The starting design is an 86-residue helical minibinder set against a DUF6873 domain-containing protein from Clostridiaceae.

Target sequence: MRTCFVDYRISQLEEKKLKDLNLNIIKVPKHPKLYDAIDGHPDIQINILNENTLLLAKDSSEELFNSIPKELNIIKSSYNLEDKYPGNVILNAVNLKNDFIHNLKFTDSKLIESVNGKNLINIKQGYSKCSIAVVSEKALITSDKGIYKALKPHGFDILLIPSGDISLPGLDYGFIGGTCGLISKNQMAFFGNLENHPYGSDIKNFLLKYDVEPIYLSNGKLIDRGSILTI

Starting binder: QARPPLSDEAVLKLSKERLSEEDRAEVAAQFGGHDSPAEATPAEQLEALLMFLPQGFPVKRSEIRTPEDIERGLELIRESLDRQRQ

Predicted starting complex, target first:
Amino acid sequence: MRTCFVDYRISQLEEKKLKDLNLNIIKVPKHPKLYDAIDGHPDIQINILNENTLLLAKDSSEELFNSIPKELNIIKSSYNLEDKYPGNVILNAVNLKNDFIHNLKFTDSKLIESVNGKNLINIKQGYSKCSIAVVSEKALITSDKGIYKALKPHGFDILLIPSGDISLPGLDYGFIGGTCGLISKNQMAFFGNLENHPYGSDIKNFLLKYDVEPIYLSNGKLIDRGSILTI
Amino acid sequence: QARPPLSDEAVLKLSKERLSEEDRAEVAAQFGGHDSPAEATPAEQLEALLMFLPQGFPVKRSEIRTPEDIERGLELIRESLDRQRQ
């Protein structure tokens, strides 16, 4: 049974749909240093290293550490999270099989050590995982023009969409990467429904190009809940 | 009664008064994907600025009604960029 990490604020409907997909759900509790809008976001506190190992912020709650299945290996970050950018994004990297994408100036030193051997790709946007929906190892969606320009030479197929049209409670809007996550090789779960996004058809067609089925956990506007991270 | 939000022009004017050209270029690069402010339209400059503000001063655009409502956020942007350069 695969385990998924989700913001503690997921709705009962969203939680039920994930359980019906036979996923073990861990709700990421708020981190006391993070501001309200992102304080439970998994992609701020967690980086998935491989199929059986994850890296956590060393100052994440004992509740989070204790909730993780014992068969999984846990590595702690070198640094605590900070309340302010860029100290809050030290783990917010896109970690693929062969590529590691982040603003490398900001990356936690334990995380860098843990991805030794990967192709390290520097980008300017520090909220890297927040800004990128990962469709496959070489297929990405972003609204960030700088990410688009930086990654195209590295052989990625990238769907660039305009920013906006994504709910992030407490702020004006969130990022596309935080609205979703792969729960299997061919299924991407969304907080919300792509039919309610102006570019939802483009996103859906891009997913289908890579044999990825969108799964809608609710029927409203897309909500940035800090990704769904699956191990 | 709430005052109307500052206009986009007023917000951009305050940003030019409070942030150096180098700082504004870095904001545009990190949050707008632009190598300099001259490459970004006024709307794109505003968007990049408003993406950065919540990082130390979480505020909605509608809540920016006076220069004082944004000046602390602009100072925190400068401080963040200074830390990044060390």
């Amino acid at each position: 049974m695969r385990t998924c990490f989700v913001d503690y604020r997921i709705s009962q409907l969203e939680e039920k749909k994930l359980k019906d997909l036979n996923l073990n759900i861990i709700k990421v509790p708020k981190h006391p240093k993070l501001y309200d809008a992102i304080d439970g976001h998994p992609d701020i506190q967690i980086n998935i290293l491989n199929e059986n190992t994850l890296l956590l912020a060393k100052d994440s709650s004992e509740e989070l550490f204790n909730s993780i299945p014992k068969e999984l290996n846990i590595i702690k970050s070198s640094y605590n999270l900070e309340d302010k950018y860029p100290g809050n994004v030290i783990l917010n990297a896109v970690n693929l099989k062969n590529d590691f994408i982040h603003n490398l100036k900001f990356t936690d030193s334990k995380l860098i050590e843990s991805v030794n051997g990967k192709n390290l790709i520097n980008i300017k946007q520090g909220y890297s995982k927040c800004s990128i929906a990962v469709v496959s190892e070489k297929a990405l969606i972003t609204s960030d023009k700088g990410i688009y320009k930086a990654l195209k030479p590295h052989g990625f197929d990238i769907l660039l969409i305009p920013s906006g049209d994504i709910s992030l409670p407490g702020l004006d809007y969130g990022f596309i990467g935080g609205t979703c996550g792969l729960i299997s090789k061919n299924q991407m779960a969304f907080f919300g429904n792509l039919e309610n996004h102006p570019y939802g058809s483009d996103i859906k067609n891009f997913l289908l190009k890579y044999d990825v089925e969108p799964i809608y956990l609710s029927n409203g506007k897309l909500i940035d809940r800090g990704s769904i991270l699956t191990i | 009664q709430a005052r109307p939000p500052l206009s986009d022009e007023a917000v951009l004017k305050l940003s030019k008064e409070r942030l150096s050209e180098e700082d504004r270029a870095e904001v545009a690069a990190q949050f707008g994907g632009h190598d300099s402010p001259a490459e970004a339209t006024p709307a794109e400059q505003l968007e990049a600025l408003l993406m950065f503000l919540p990082q130390g001063f979480p505020v909605k655009r509608s809540e920016i009604r006076t220069p004082e409502d944004i000046e602390r956020g602009l100072e925190l942007i400068r401080e963040s960029l200074d830390r990044q350069r060390q």

The binder rests mostly on target loops. From its helix 2, Gln30 and Phe31 meet the target's Tyr85, with Phe31 also covering Gln125 and Tyr127. From helix 3, Met51 packs against the target's Tyr173 and Phe175, Phe52 against Tyr85, and Gln55 hydrogen-bonds to Tyr35 and Tyr127. The following binder loop lies along target residues 170–172, and helix 4 runs past residues 82–86. Binder Glu26, Glu44 and Arg83 form salt bridges with target Lys124, Lys145 and Glu82, respectively.

All structures and binding changes here are computed by a model, not measured. Each mutant is compared with the parent sequence, the best design up to that point, and mutations always refer to the binder.

## Mutant 1

The Gln30→Phe/Phe52→Tyr mutant's affinity is estimated to be far lower than that of the parent sequence. Phe30 gives up the glutamine's hydrogen bond to target Tyr85 and packs on Tyr85, Gln125 and Tyr127, where the binder's Phe31 already sits. Phe31 moves from Tyr85 and Gln125 to Phe175, and the salt bridge to target Lys124 breaks. Tyr52 still touches Tyr85. The adjacent rings may be competing for one surface.

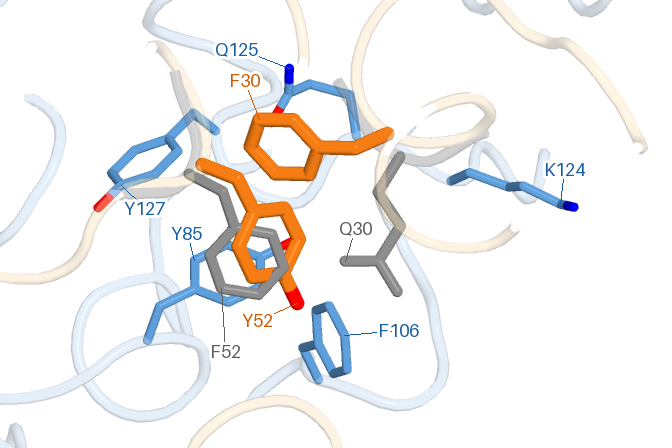
Gln30→Phe/Phe52→Tyr near target Tyr85, Gln125 and Tyr127, with old side chains in gray, new ones in orange and target residues in blue. Throughout, dashed lines are the polar contacts of just the one model drawn; only those that persist from model to model count as bonds in the text.

## Mutant 2

Glu26→Gln/Gln30→Tyr: a much worse binder, by prediction. Both original residues contact target Lys124. The mutations remove the charge that pairs with it and replace the amide bonded to target Tyr85 with a bulky ring. No reliable complex emerges, so the new contacts are unknown.

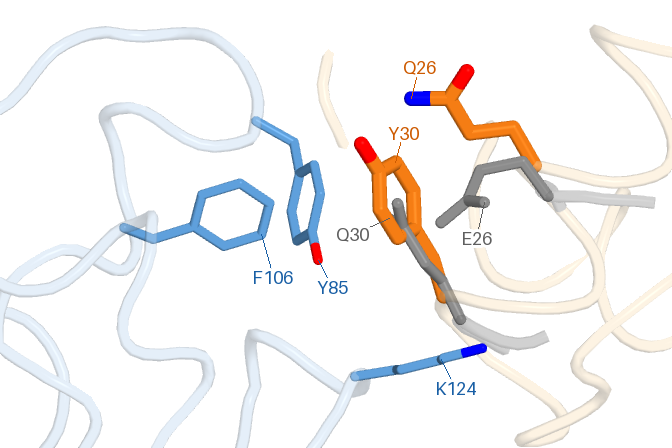
Glu26→Gln/Gln30→Tyr beside target Tyr85, Phe106 and Lys124.

## Mutant 3

In terms of predicted binding, Glu26→Asn/Gln84→Met is a long step backward from the parent sequence. Asn26, shorter and neutral, loses the salt bridge to target Lys124 and finds no lasting replacement. Met84 keeps the packing on target Pro86 and Phe106 and adds Tyr85, but the backbone hydrogen bond to Lys105 goes. The extra nonpolar contact apparently cannot offset the polar losses.

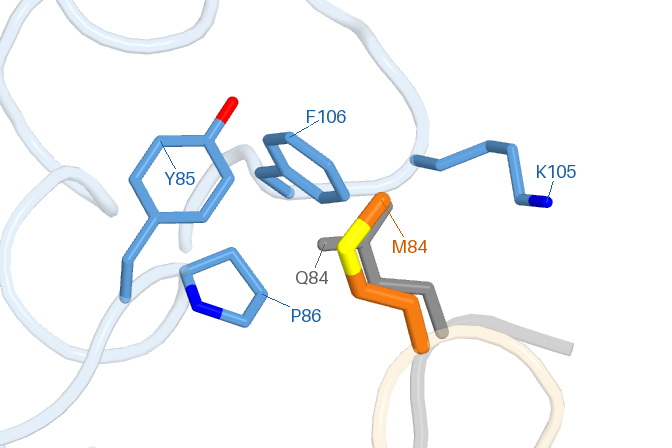
Gln84→Met among target Tyr85, Pro86, Lys105 and Phe106.

## Mutant 4

Gly33→Asp/Glu47→Arg is expected to weaken binding sharply. The backbone of Gly33, in a binder loop, hydrogen-bonds to target Lys149, whereas Asp33 only grazes Lys145. Glu47 accepts hydrogen bonds from target Ser163 and Tyr173, a role poorly suited to arginine, which merely brushes them. Binder Glu44 also loses its salt bridge, so this polar edge largely comes apart.

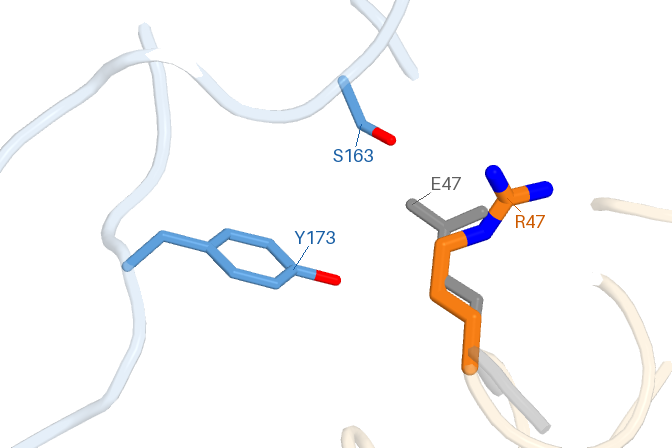
Glu47→Arg next to target Ser163 and Tyr173.

## Mutant 5

The affinity of Phe31→Asn/Lys60→Leu is estimated to fall far below the parent's. A small polar amide replaces the ring lying on target Tyr85, Gln125 and Tyr127, and a shorter, branched chain replaces the lysine along Gly170 and Leu171. Lost hydrophobic packing is a plausible cause, but the model cannot place this mutant with confidence.

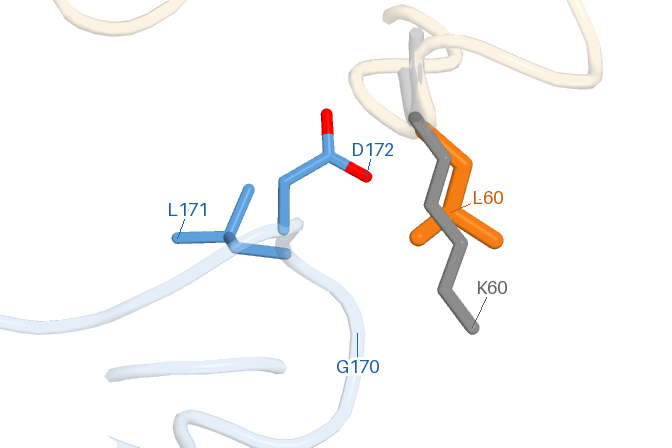
Lys60→Leu alongside target Gly170, Leu171 and Asp172.

## Mutant 6

Phe31→Leu/Arg61→Val: essentially no change in predicted binding. Leu31 still packs on target Tyr85 and Tyr127, though not Gln125, while Val61 loses the backbone hydrogen bond to Asp172. The binder shifts, bringing its Ala29 onto target Lys124 and its Gln30 against Tyr85 and Phe106, and dropping polar links to Lys145, Lys149 and Ser163. Gains and losses seem to cancel, and the parent is retained.

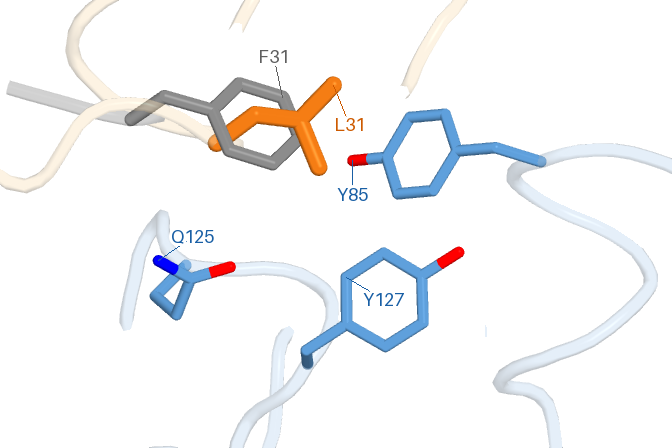
Phe31→Leu against target Tyr85, Gln125 and Tyr127.

## Mutant 7

For modelled binding, Phe31→Lys/Gly33→Lys is a major setback. One lysine replaces the ring packed on the target's tyrosines, and the other replaces the glycine bonded to target Lys149. Positive charge probably suits neither an aromatic patch nor a lysine-rich edge, though there is no trustworthy pose to check this against.

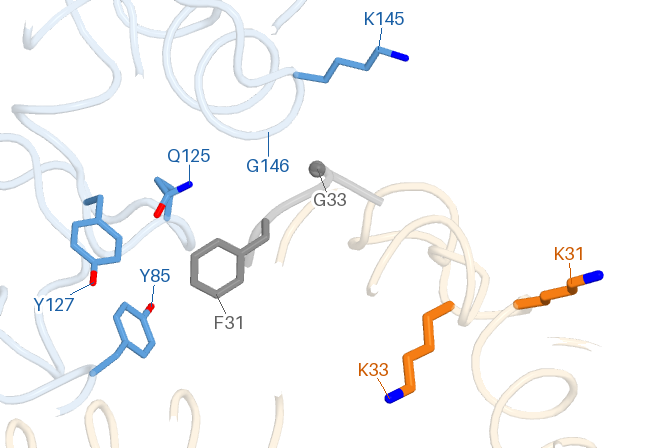
Phe31→Lys/Gly33→Lys laid onto the parent's pose, near target Tyr85, Tyr127 and Lys145.

## Mutant 8

Gln30→Glu/Gln84→Asn is expected to weaken binding greatly. Both mutations look conservative: one charges the side chain bonded to target Tyr85, and the other shortens the one resting on Pro86 and Phe106. Yet the model settles on no clear pose, leaving no contacts to explain the drop.

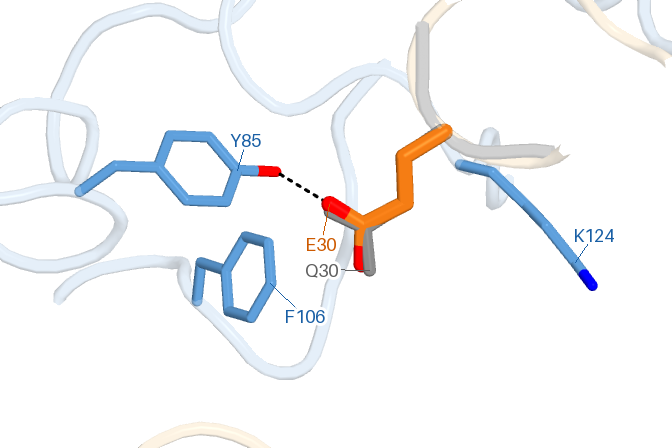
Gln30→Glu near target Tyr85, Phe106 and Lys124.

## Mutant 9

The Gln30→Phe/Gln55→Val mutant is estimated to have much lower affinity than the parent sequence. In the parent, these glutamines hydrogen-bond to the target's tyrosines, Gln30 to Tyr85 and Gln55 to Tyr35 and Tyr127. Neither new side chain can do so, and β-branched valine also tends to sit poorly in a helix. The mutant's placement is too uncertain to say more.

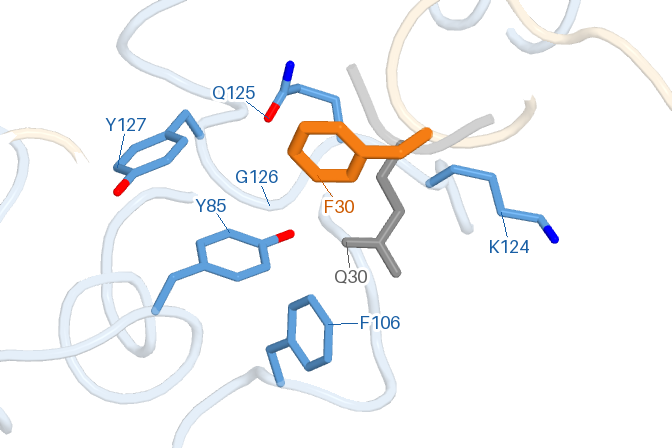
Gln30→Phe near target Tyr85, Lys124, Gln125 and Tyr127.

## Mutant 10

Phe31→Leu/Pro54→Ser: a worse binder, according to the model. Leu31 and its helix 2 neighbours pack as in mutant 6, and the hydrogen bonds to target Lys149 and Ser163 again disappear. Pro54 packs on target Leu171, but Ser54 only skims Leu171 and Tyr35, and binder Lys60 slips off Gly170. Since leucine is tolerated in mutant 6, suspicion falls on the serine, though neither is tested alone.

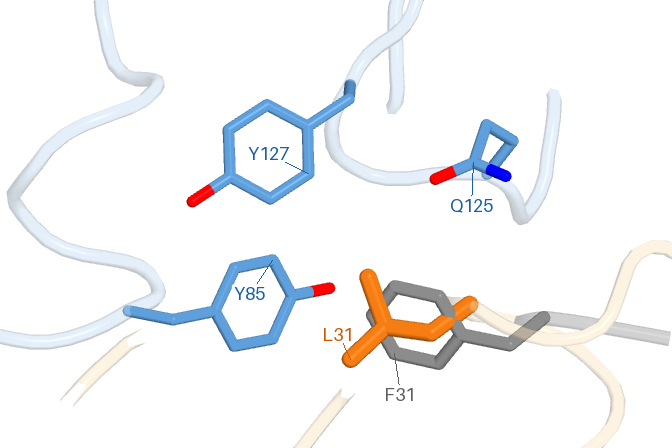
Phe31→Leu facing target Tyr85, Gln125 and Tyr127.

## Mutant 11

In computed binding, Gln30→His/Phe52→Trp is a large step down from the parent sequence. His30 keeps the hydrogen bond to target Tyr85, adds one to the Lys124 backbone, and packs on Tyr85, Phe106 and Lys124. Trp52 stays on Tyr85. Binder Lys60 gains contact with target Asp172, while Arg83 loses its salt bridge to Glu82. These contacts hardly explain so large a fall, although the bigger rings may crowd Tyr85.

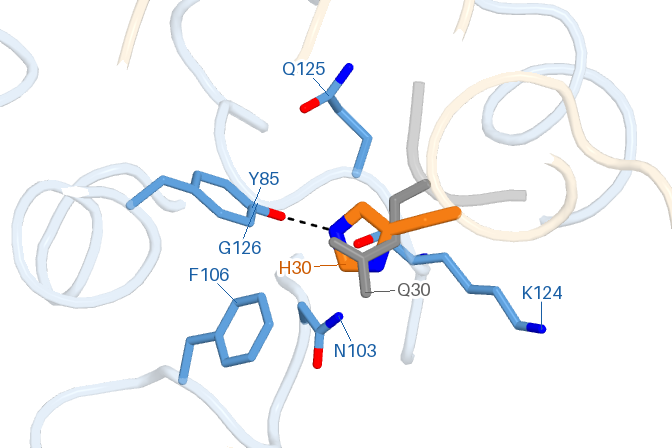
Gln30→His among target Tyr85, Phe106 and Lys124.

## Mutant 12

Phe31→Asn/Phe52→Tyr is expected to weaken binding severely. Both phenylalanines pack on target Tyr85, and both replacements are more polar. As in the other mutants with a polar residue at position 31, no dependable pose is found, which suggests this site needs a hydrophobic side chain.

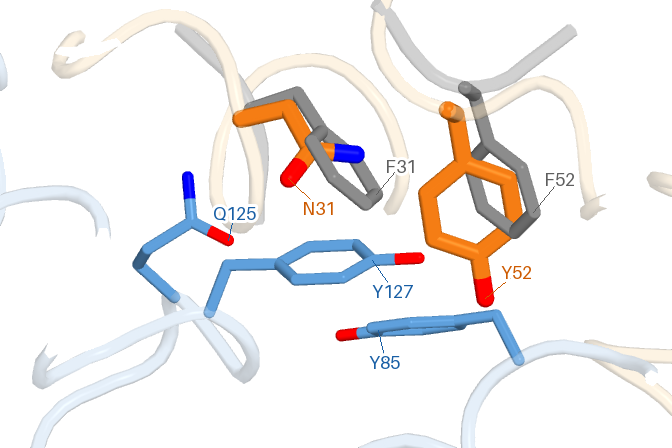
Phe31→Asn/Phe52→Tyr laid onto the parent's pose, by target Tyr85, Gln125 and Tyr127.

## Mutant 13

The Gln55→Phe/Pro58→Gly mutant's affinity is estimated to be higher than that of the parent sequence. Phe55 reaches a hydrophobic patch of target Leu168, Leu171, Tyr173 and Phe175, while its backbone takes over the hydrogen bonds to Tyr35 and Tyr127. Gly58 gives up most of proline's contact with Tyr35. Binder Gly56 now bonds backbone to backbone with target Tyr85, and Phe57 packs on Lys84.

Burying the ring, perhaps helped by a more flexible backbone, seems to outweigh the loss of binder Phe31's contact with Tyr127 and of the links to target Lys145 and Ser163. This mutant becomes the parent sequence.

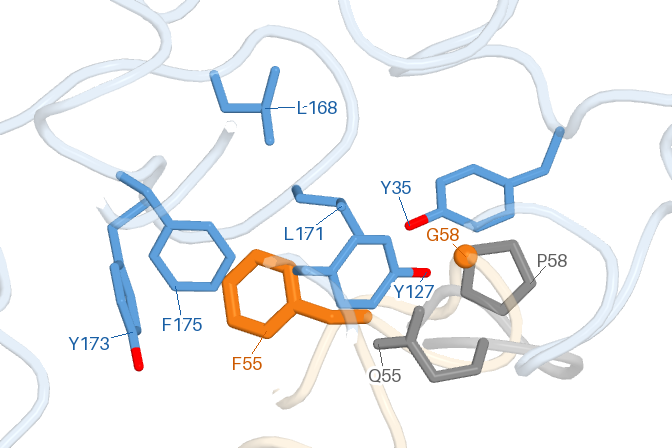
Gln55→Phe/Pro58→Gly with the old binder laid onto the new pose, among target Tyr35, Tyr127, Leu168, Leu171, Tyr173 and Phe175.

## Mutant 14

Ser62→Thr/Ser80→Trp: a far worse binder, as modelled. Binder position 62 scarcely meets target Asp172 with either residue. In helix 4, Ser80 hydrogen-bonds to the backbone of target Tyr85, whereas Trp80 packs on Tyr85 and Pro86 without that bond. Binder Gln84 leaves Pro86 and Met51 leaves Phe175, suggesting that the indole wedges a close fit apart.

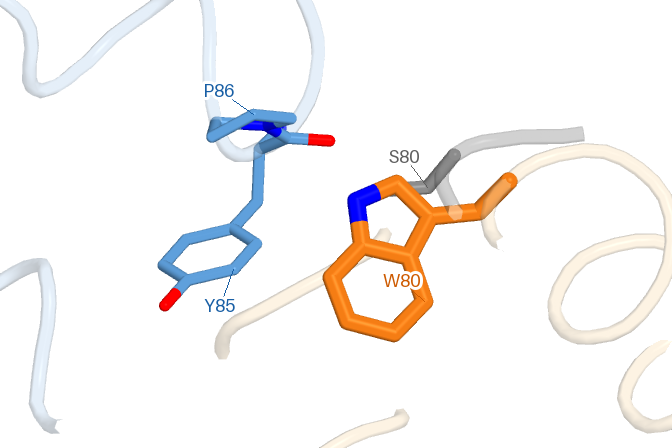
Ser80→Trp against target Tyr85 and Pro86.

## Mutant 15

In terms of predicted binding, Arg61→Ser/Arg83→Leu falls well behind the parent sequence. Ser61 keeps the backbone hydrogen bond to target Asp172 and adds one from its hydroxyl. Leu83 loses the salt bridge to target Glu82 and makes no stable contact. Binder Ala29 gains Lys124 as Phe31 leaves Gln125. The broken salt bridge is the likeliest cost, since mutant 6 tolerates losing Arg61.

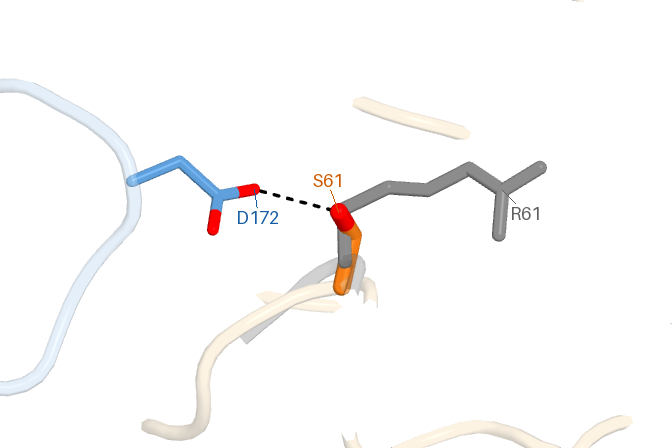
Arg61→Ser beside target Asp172.

## Mutant 16

Pro54→Gly/Ile70→Ala is expected to improve binding. In the current parent, Pro54 only brushes target Tyr35 and Leu171, whereas Gly54 hydrogen-bonds to Tyr35 through its backbone. Having no side chain may allow a closer approach than proline or serine does. Position 70, in helix 4, has no lasting target contact either way, so any effect there is probably indirect.

Binder Ala29 meets target Lys124, Phe31 trades Gln125 for Tyr127, and Glu44 regains its salt bridge to Lys145, while Phe55 leaves Tyr173. Both mutations carry forward into the new parent sequence.

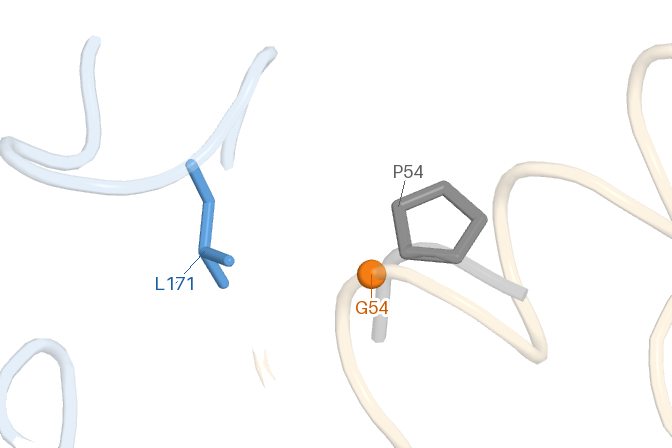
Pro54→Gly near target Leu171.

## Mutant 17

The affinity of Phe55→Ile/Gly56→Asn is estimated to be far lower than the parent's. Ile55 still packs on target Tyr127 and Phe175, but loses Leu168, Leu171, Gly174 and its backbone bond to Tyr127. Asn56 hydrogen-bonds to Tyr127 and packs on it and Tyr85, at the expense of glycine's backbone pairing with Tyr85. Binder Phe57 leaves target Lys84, and Arg83 moves there from Glu82. Isoleucine appears too short for the patch, and asparagine too large for the gap.

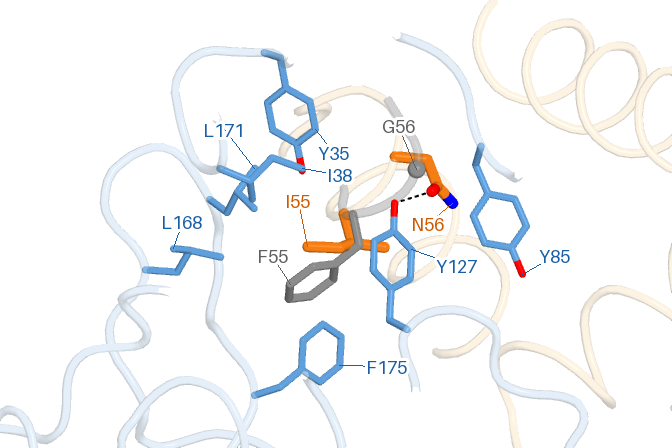
Phe55→Ile/Gly56→Asn among target Tyr35, Tyr85, Tyr127, Leu168, Leu171 and Phe175.

## Mutant 18

Gly56→Met/Gly58→Tyr: a much poorer binder, by prediction. Tyr58 gains contacts that glycine lacks, packing on target Tyr35 and Leu171 and hydrogen-bonding to Asn88 and the Asp83 backbone. Met56 packs on Tyr85 but loses the backbone bonds to Tyr85 and Tyr127. Binder Gln30 and Phe52 also let go of Tyr85, and Ala29 of Lys124. The added bulk probably pushes the binder off Tyr85.

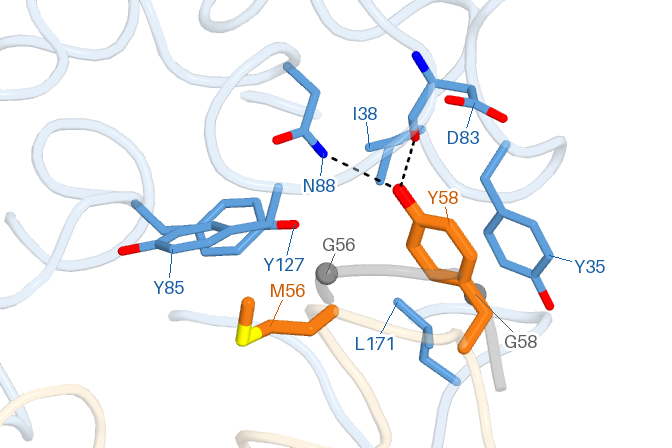
Gly56→Met/Gly58→Tyr among target Tyr35, Asp83, Tyr85, Asn88 and Tyr127.

## What the target wants

The best design is mutant 16, which carries Pro54→Gly/Gln55→Phe/Pro58→Gly/Ile70→Ala. It is predicted to bind far better than the starting design, with a confidently modelled interface.

Final binder: QARPPLSDEAVLKLSKERLSEEDRAEVAAQFGGHDSPAEATPAEQLEALLMFLGFGFGVKRSEIRTPEDAERGLELIRESLDRQRQ

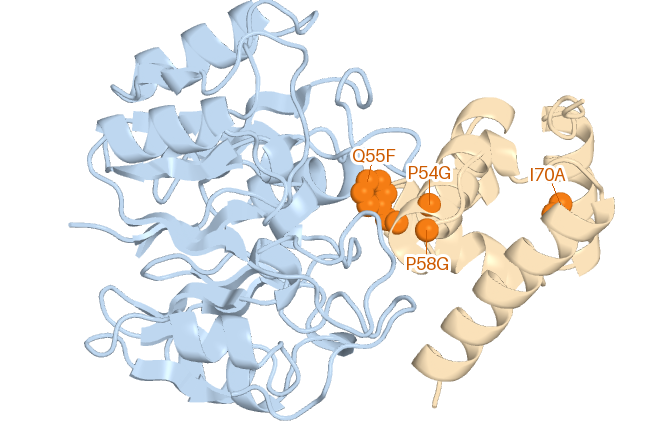
The final complex, with the target in pale blue, the binder in pale orange and side chains that differ from the start as orange spheres.

Every mutant pairs two mutations, so preferences at single positions are inferences. The predictions favor a large hydrophobic ring at binder position 55, set against target Tyr127, Leu168, Leu171 and Phe175. Around it they favor glycine at 54, 56 and 58, which appears to let the binder's backbone hydrogen-bond directly to target Tyr35, Tyr85 and Tyr127.

Target Tyr85 is the other hub. Here the predictions favor binder Gln30 as a hydrogen-bond partner, a hydrophobic residue at 31 (phenylalanine, or possibly leucine), Phe52 for packing, and a small Ser80 to reach the target backbone. At the edges they favor keeping binder Arg83 opposite Glu82, Glu47 by Ser163 and Tyr173, and Gln84 on Pro86 and Phe106. The salt bridges from binder Glu26 and Glu44 look more dispensable.

The predictions disfavor polar residues at 31, charge reversal at 47, β-branched residues at 55, and added bulk at 30, 52, 56 or 80. Larger side chains around target Tyr85 often make new contacts of their own, yet repeatedly come with weaker predicted binding.